Biochemist: An arginine stands out on one strand of this site, among acidic side chains and prolines. The target is the UPF0235 protein C882_4304 from Alphaproteobacteria, and the binder is a nanobody, numbered sequentially along its chain.

Target: MAAADPDIADAPPLEPCARGVRLFVRLTPKASRNALQGLAADADGGRVLKVAVTAVPENGKANQALVKLLAKVWKLPKSAVSITAGATDRRKTLLIESDDPQALADHLWERMRDHG

Starting nanobody: QVQLVESGGGLVQAGGSLRLSCAASGFTVSSYSMGWYRQAPGKQRELVAAISKSGSTNYGDSVKGRFTISRGNAKNTVYLQMNSLSVEDTAVYYCARLGRGADTPTNLDDVAYWGQGTQVTVSS

The predicted pose of the binder on its target:
């Protein structure tokens, strides 16, 4: 029987990759406010960052609002943030480009643990 | 925090055997595709062996039949048994965890975390 590693229950909804950091998000459009809403378990056994935006889901408006909100909250260039999977799905994977992926991953995780 | 710590490297005579271990923390090894990769001086890092979440294995052509990847889930550790070693196996060997949902171990862009590596040197 495999022993559970206690650190796995706290695994962040992001990870480094060659181009930067992959971030796993669940987006709620047409919400009452733009906000990061904490973490949730996802069906694939990992966690996601919940994000709400006021924008409607049509014509990529919610996707644009998501990218804008994350760039603003984390003080990232908007051009560094893109959706790489799930453009028409609430479950999205984003790429945040970085020359130092591990450092960015650690930084963003610290921001999420504090307040999102 | 994800960490991968390799051990078991060293100097071995051609024809000999060596067993590498990769102790993982911060995640359960059976929840991800895991791999061993190697890099000889002047060469590109290449897949040696990978094991998927389901336990399916994939081996580089030059090691097939000689090397075996396995995992010890109770110890949260991935192993590489290397038999019939030759000088062409001399390299730094790296343990790796692939990214969440990634299943293409030959694509190095799918690796999320690398260990620091352990040197294997095969003398003739």
């Amino acid at each position: 029987m495999a022993a559970a590693d206690p650190d796995i229950a706290d695994a962040p909804p992001l990870e480094p990759c060659a181009r930067g950091v992959r971030l796993f998000v669940r987006l709620t459009p047409k919400a009452s406010r733009n906000a990061l809403q904490g973490l949730a378990a996802d069906a694939d056994g990992g966690r996601v960052l919940k994000v709400a935006v006021t924008a409607v889901p049509e014509n990529g408006k919610a996707n644009q609002a998501l990218v804008k909100l994350l760039a603003k909250v984390w003080k990232l260039p908007k051009s560094a943030v893109s959706i790489t999977a799930g453009a028409t799905d609430r479950r999205k994977t984003l790429l945040i480009e970085s020359d130092d992926p591990q450092a960015l991953a650690d930084h963003l995780w610290e921001r999420m643990r504090d307040h999102g | 925090q994800v960490q991968l710590v390799e051990s078991g490297g060293g100097l071995v005579q051609a024809g000999g055997s060596l067993r590498l271990s990769c102790a993982a923390s911060g995640f359960t090894v059976s929840s991800y595709s895991m791999g061993w990769y190697r890099q000889a001086p002047g060469k590109q890092r290449e897949l040696v062996a990978a094991i998927s979440k389901s336990g399916s294995t994939n081996y580089g052509d030059s090691v097939k039949g000689r090397f075996t990847i396995s995992r010890g889930n109770a110890k949260n550790t991935v192993y590489l048994q290397m038999n019939s070693l030759s000088v062409e196996d001399t390299a730094v060997y790296y343990c790796a965890r692939l990214g969440r949902g990634a299943d293409t171990p030959t694509n190095l862009d799918d690796v999320a975390y690398w260990g620091q590596g352990t040197q294997v040197t095969v003398s003739s």

Structural biologist: All the structures and binding effects are computed rather than measured, so they may be mistaken.

Biochemist: True or false: Arg100Ile+Tyr113Glu, in the nanobody's CDR3, strengthens binding.

Structural biologist: False; predicted binding gets weaker. Neither design has a reliable placement on the target, so contacts cannot say why. The starting sequence remains the baseline, our best so far.

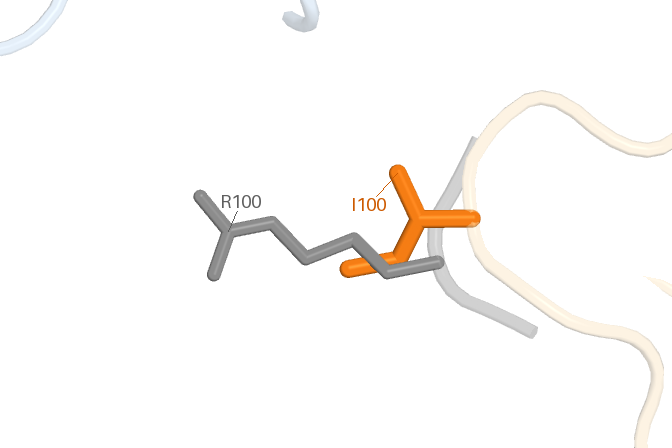
Arg100Ile, with the old binder overlaid on the new pose: old side chain gray, new orange, and no target residue (otherwise blue) within range. Here and below, any dashes link polar atoms that lie close in one sampled model; the description keeps to bonds found in a majority of the models.

Biochemist: Is Ser31Arg+Asp109Glu a poorer binder than the baseline?

Structural biologist: No, it is predicted to be better, and a defined pose emerges. Arg31 in CDR1 forms a salt bridge with target Asp5 and lies against target Ile8, while Glu109 in CDR3 meets target Ala18. Longer side chains may supply reach, though neither mutation can be credited alone. Both enter the baseline.

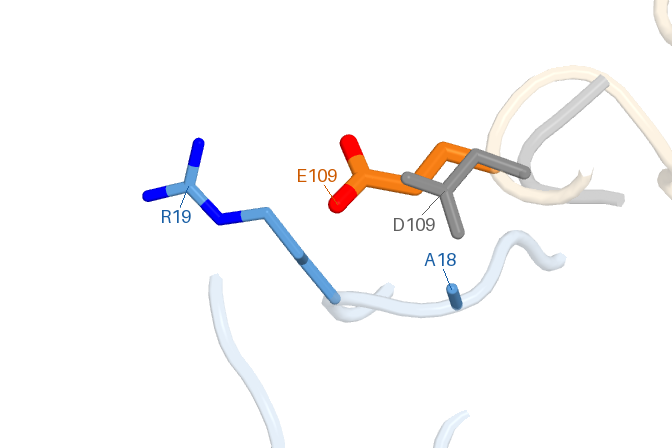
Asp109Glu with target Ala18 and Arg19.

Biochemist: Does Arg31Trp+Tyr113Trp make it a weaker binder?

Structural biologist: Yes, far weaker in the prediction, with no clear pose. Tryptophan cannot keep Arg31's salt bridge, and it may be too bulky where Tyr113 rests on target Pro16.

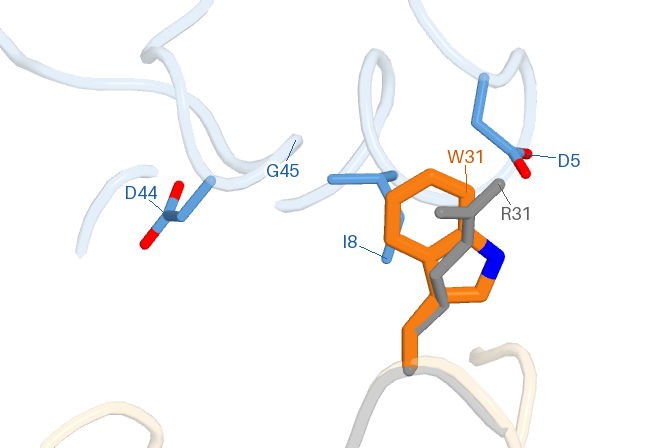
Arg31Trp overlaid on the earlier pose, with target Asp5, Ile8, Asp44 and Gly45.

Biochemist: True or false: Arg31Leu+Arg100Gln improves binding.

Structural biologist: False; modelled binding weakens and the placement becomes uncertain. In the baseline, Arg100 pairs with target Asp44, lies against target Phe24 and Gly46, and hydrogen-bonds to the backbone of target Arg47. Removing two positive charges probably suits this acidic surface poorly.

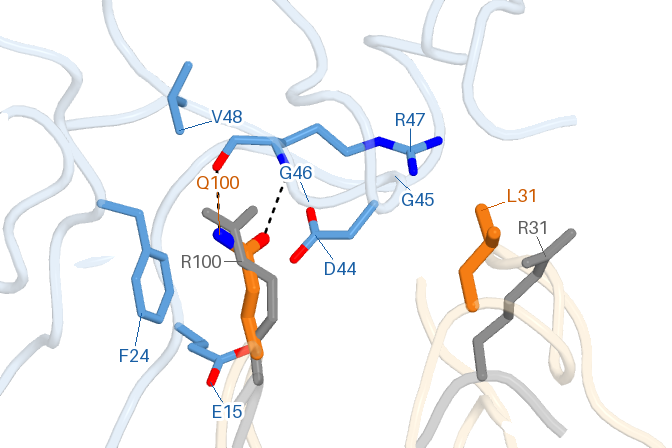
Arg31Leu+Arg100Gln with target Glu15, Phe24, Asp44 and Gly46.

Biochemist: Is Thr28Gln+Tyr113Phe a poorer binder?

Structural biologist: Yes, it is computed to be much poorer, without a dependable pose. Thr28 in CDR1 only grazes target Asp7, and phenylalanine keeps the ring that meets target Pro16, so the contacts don't explain so large a loss.

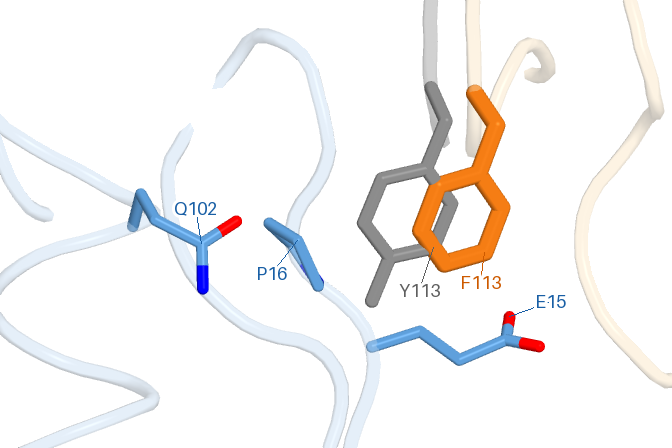
Tyr113Phe with target Glu15, Pro16 and Gln102.

Biochemist: I wonder whether Ala112Leu weakens binding.

Structural biologist: Yes, predicted binding falls sharply. Ala112 in CDR3 sits against target Glu15. The variant has no settled pose, but I infer that there is little room for a larger side chain.

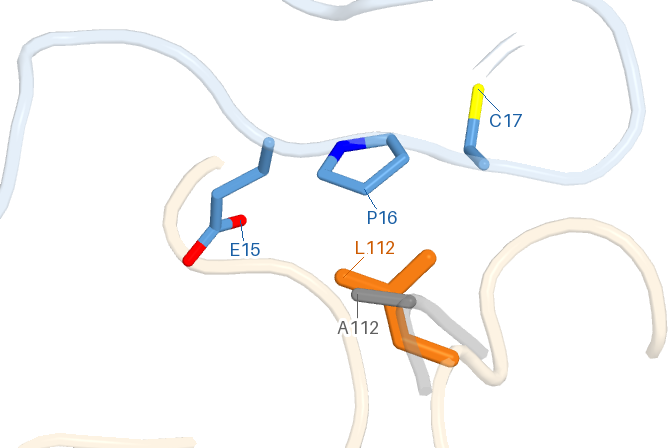
Ala112Leu with target Glu15, Pro16 and Cys17.

Biochemist: True or false: Thr28His+Arg100Gly strengthens binding.

Structural biologist: False; expect much weaker binding, with no reliable placement. Glycine removes all of Arg100's side-chain contacts and may loosen CDR3, although His28 could share the blame.

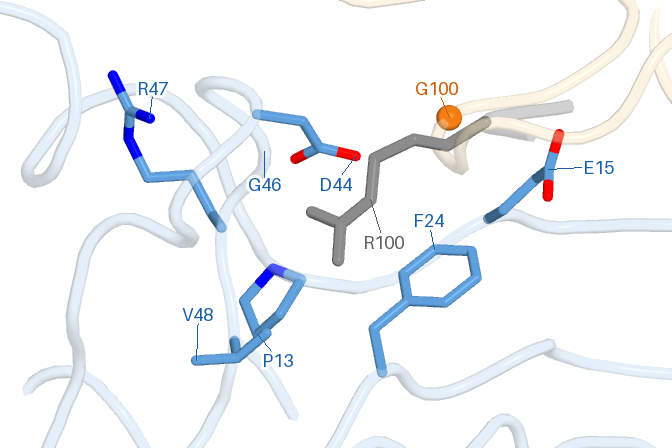
Arg100Gly with target Glu15, Phe24, Asp44 and Arg47.

Biochemist: Is Arg31Gly alone poorer than the baseline?

Structural biologist: Yes, it is modelled as poorer, and its pose is uncertain. Glycine has nothing to lay against target Asp5 and Ile8, which suggests that the arginine side chain matters.

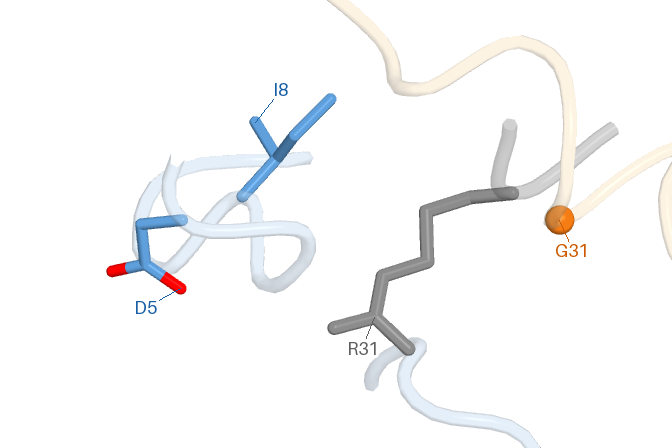
Arg31Gly with target Asp5 and Ile8.

Biochemist: Would Gly99Tyr+Val111Asp make a weaker binder?

Structural biologist: Yes, far weaker by prediction, with no defined pose. Both CDR3 residues make only light contact in the baseline, Gly99 with target Glu15 and Val111 with target Pro16 and Cys17. Tyrosine may crowd the loop, or aspartate may add unwelcome charge.

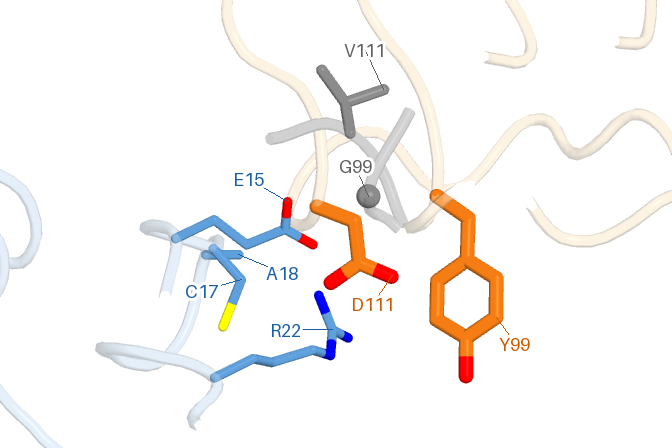
Gly99Tyr+Val111Asp overlaid on the earlier pose, with target Glu15, Cys17, Ala18 and Arg22.

Biochemist: True or false: Val111Trp tightens binding.

Structural biologist: False; computed binding is much weaker and the placement doubtful. Valine only brushes the target, but its compact shape may support a loop conformation that tryptophan disturbs.

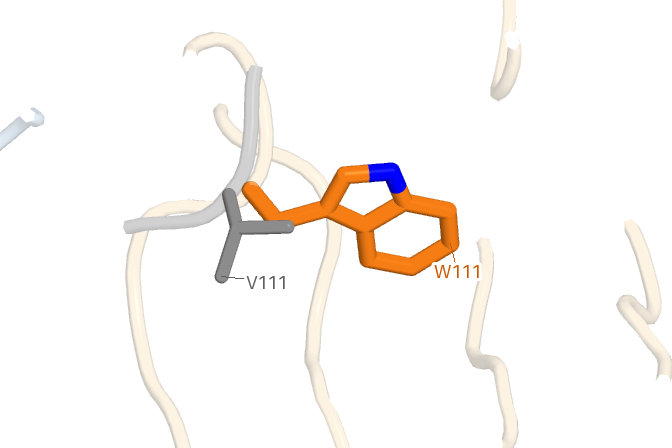
Val111Trp, with no target residue near enough to draw.

Biochemist: Is Arg31Lys+Gly99Gln a poorer binder?

Structural biologist: Yes, far poorer in the model, which gives no trustworthy pose. Lysine keeps the charge but lacks arginine's broad hydrogen-bonding group, and glutamine adds bulk beside target Glu15. Either could be responsible.

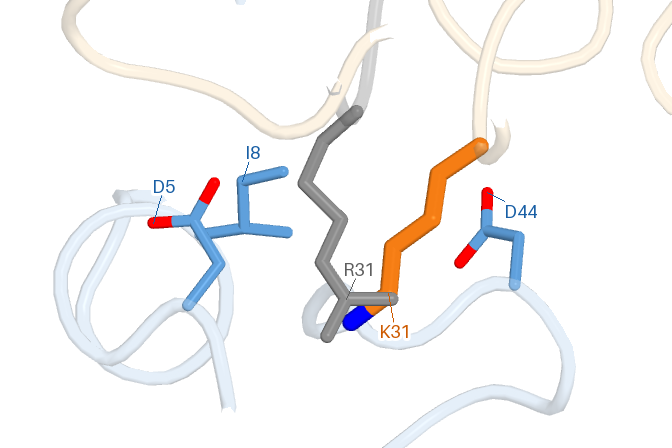
Arg31Lys with target Asp5, Ile8 and Asp44.

Biochemist: Does Asp110Lys, in CDR3, weaken binding?

Structural biologist: No, predicted binding is far stronger, and this becomes the baseline. That is surprising, because Asp110 forms a salt bridge with target Arg22, the strand arginine, whereas lysine lies against it despite their like charges.

The benefit may come from adjustments elsewhere. Binder Lys53 gains a hydrogen bond to the backbone of target Asp44, while binder Arg100 gains packing against target Glu15 and a backbone hydrogen bond to target Arg22. These may outweigh further losses: the salt bridges from binder Arg31 and Arg97 to target Asp5 and Glu15, respectively, and binder Glu109's packing against target Ala18.

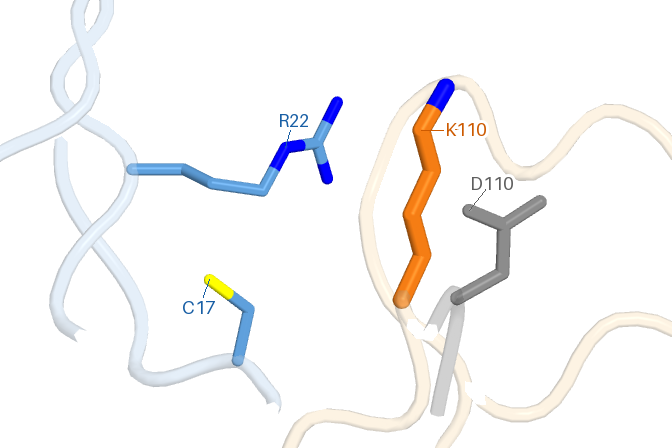
Asp110Lys with target Cys17 and Arg22.

Biochemist: True or false: Ala112Trp+Tyr113Phe strengthens binding.

Structural biologist: False; modelled binding drops steeply, leaving no clear pose. Tryptophan may crowd target Glu15, where alanine fits. Tyr113, now resting against target Pro16 and Gln102, also loses its hydroxyl.

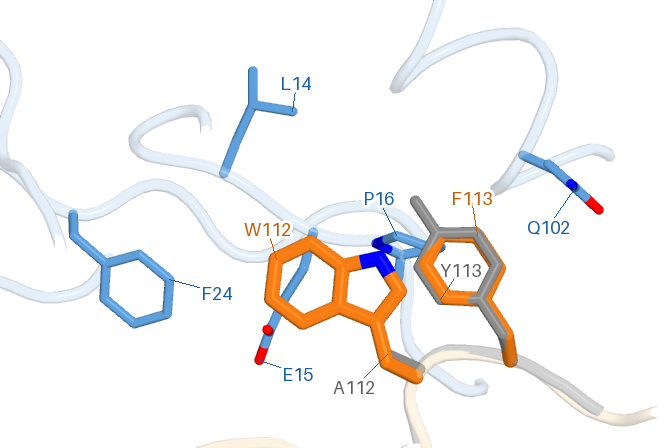
Ala112Trp+Tyr113Phe overlaid on the earlier pose, with target Glu15, Pro16, Phe24 and Gln102.

Biochemist: Is Thr28Val+Tyr113His poorer than the baseline?

Structural biologist: Yes, it is predicted to be much poorer and cannot be placed reliably. Thr28 merely skims target Ile8, so I suspect the loss of Tyr113's packing, though the effects are not separated.

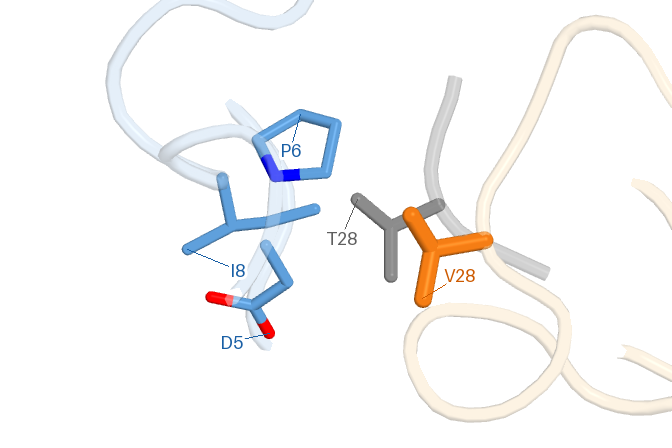
Thr28Val with target Asp5, Pro6 and Ile8.

Biochemist: I wonder whether Thr28Trp+Ala112Tyr makes a weaker binder.

Structural biologist: Yes, far weaker as computed, with an uncertain pose. Crowding at target Glu15 would fit all three enlargements of Ala112, although Trp28 may contribute here.

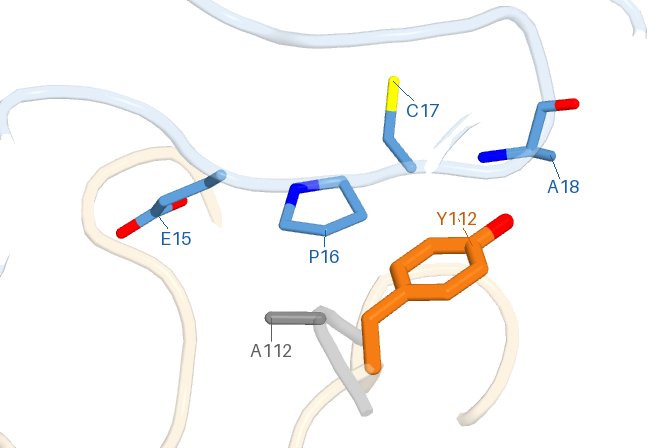
Ala112Tyr with target Glu15, Pro16, Cys17 and Ala18.

Biochemist: True or false: Ser56Gly, in CDR2, improves binding.

Structural biologist: False; predicted binding is essentially unchanged. Neither residue keeps a consistent contact with the target. Binder Glu109 regains its packing against target Ala18, but the baseline stays.

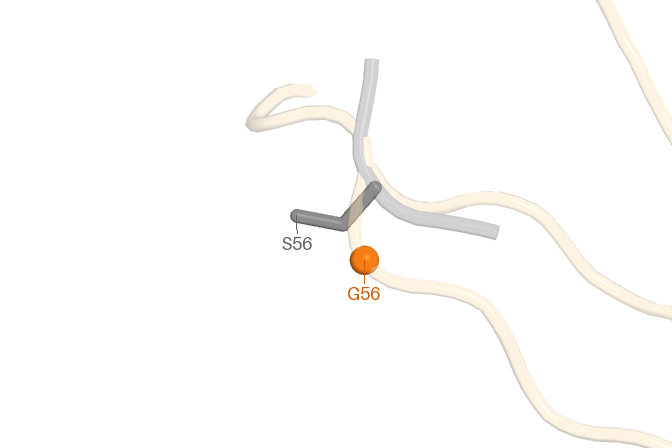
Ser56Gly, with no target residue near enough to draw.

Biochemist: Is Phe27His, in CDR1, a poorer binder?

Structural biologist: No, it is modelled as equivalent and is not carried forward. Phenylalanine has no lasting target contact, and histidine just grazes target Asp7. Binder Arg97 and Glu109 recover their contacts with target Glu15 and Ala18, without evident benefit.

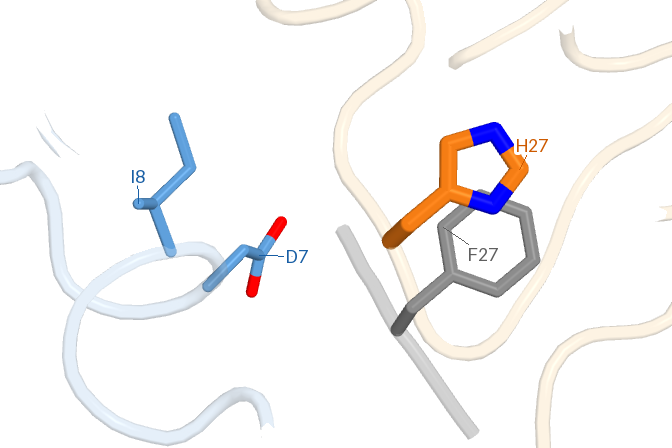
Phe27His with target Asp7 and Ile8.

Biochemist: Does Phe27Asn+Lys110Tyr make binding weaker?

Structural biologist: Not weaker; it is predicted to be stronger, and both mutations are kept. Tyr110 lies against target Arg22 without lysine's repulsion, and aromatic rings generally suit arginine. Asn27 brushes target Asp10. Binder Arg97 regains its salt bridge with target Glu15, while binder Arg100 stops packing there. Tyrosine is a plausible cause, but no design isolates it.

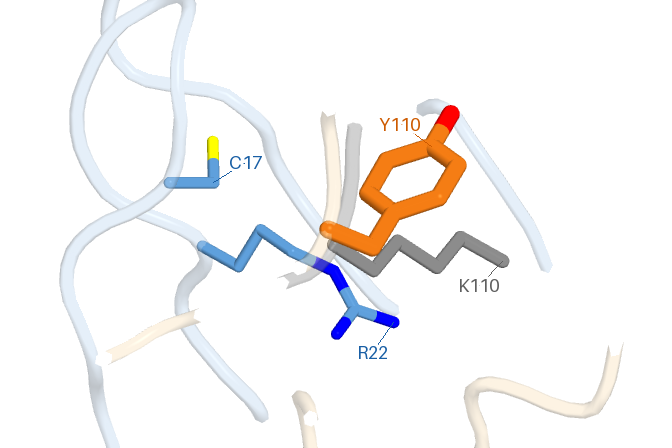
Lys110Tyr with target Cys17 and Arg22.

Biochemist: Which design is best overall?

Structural biologist: That last one, carrying Phe27Asn+Ser31Arg+Asp109Glu+Asp110Tyr. It is predicted to bind far better than the start, with moderate confidence in its interface.

Final nanobody: QVQLVESGGGLVQAGGSLRLSCAASGNTVSRYSMGWYRQAPGKQRELVAAISKSGSTNYGDSVKGRFTISRGNAKNTVYLQMNSLSVEDTAVYYCARLGRGADTPTNLEYVAYWGQGTQVTVSS

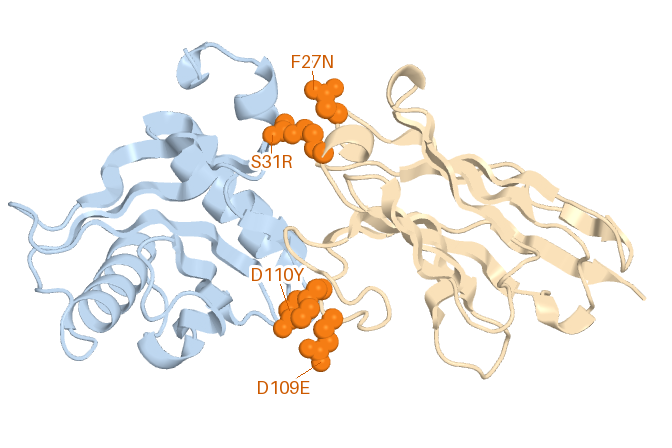
The whole final complex, target pale blue and binder pale orange, with side chains that differ from the start as orange spheres.

Biochemist: What does this target want from a binder?

Structural biologist: The predictions favor basic side chains facing its acidic patches, with CDR3 carrying most of the interface. Binder Arg100 is central: it forms salt bridges with target Asp42 and Asp44, rests on target Phe24 and Gly46, and makes backbone hydrogen bonds to target Glu15 and Arg22. Binder Arg97 pairs with target Glu15, while binder Arg31 and Lys53 hydrogen-bond to the target backbone at Gly45 and Asp44.

Opposite target Arg22, they favor packing from binder position 110, tyrosine in the best design, over aspartate's salt bridge. They also favor Glu109 against target Ala18, a small Ala112 against target Glu15, and Tyr113 on target Pro16.

They argue against replacing the binder's Arg31 or Arg100, or enlarging its Val111 or Ala112. Changing its Thr28, Gly99 or Tyr113 also looks risky, although those positions, like Arg100, are only ever mutated alongside another.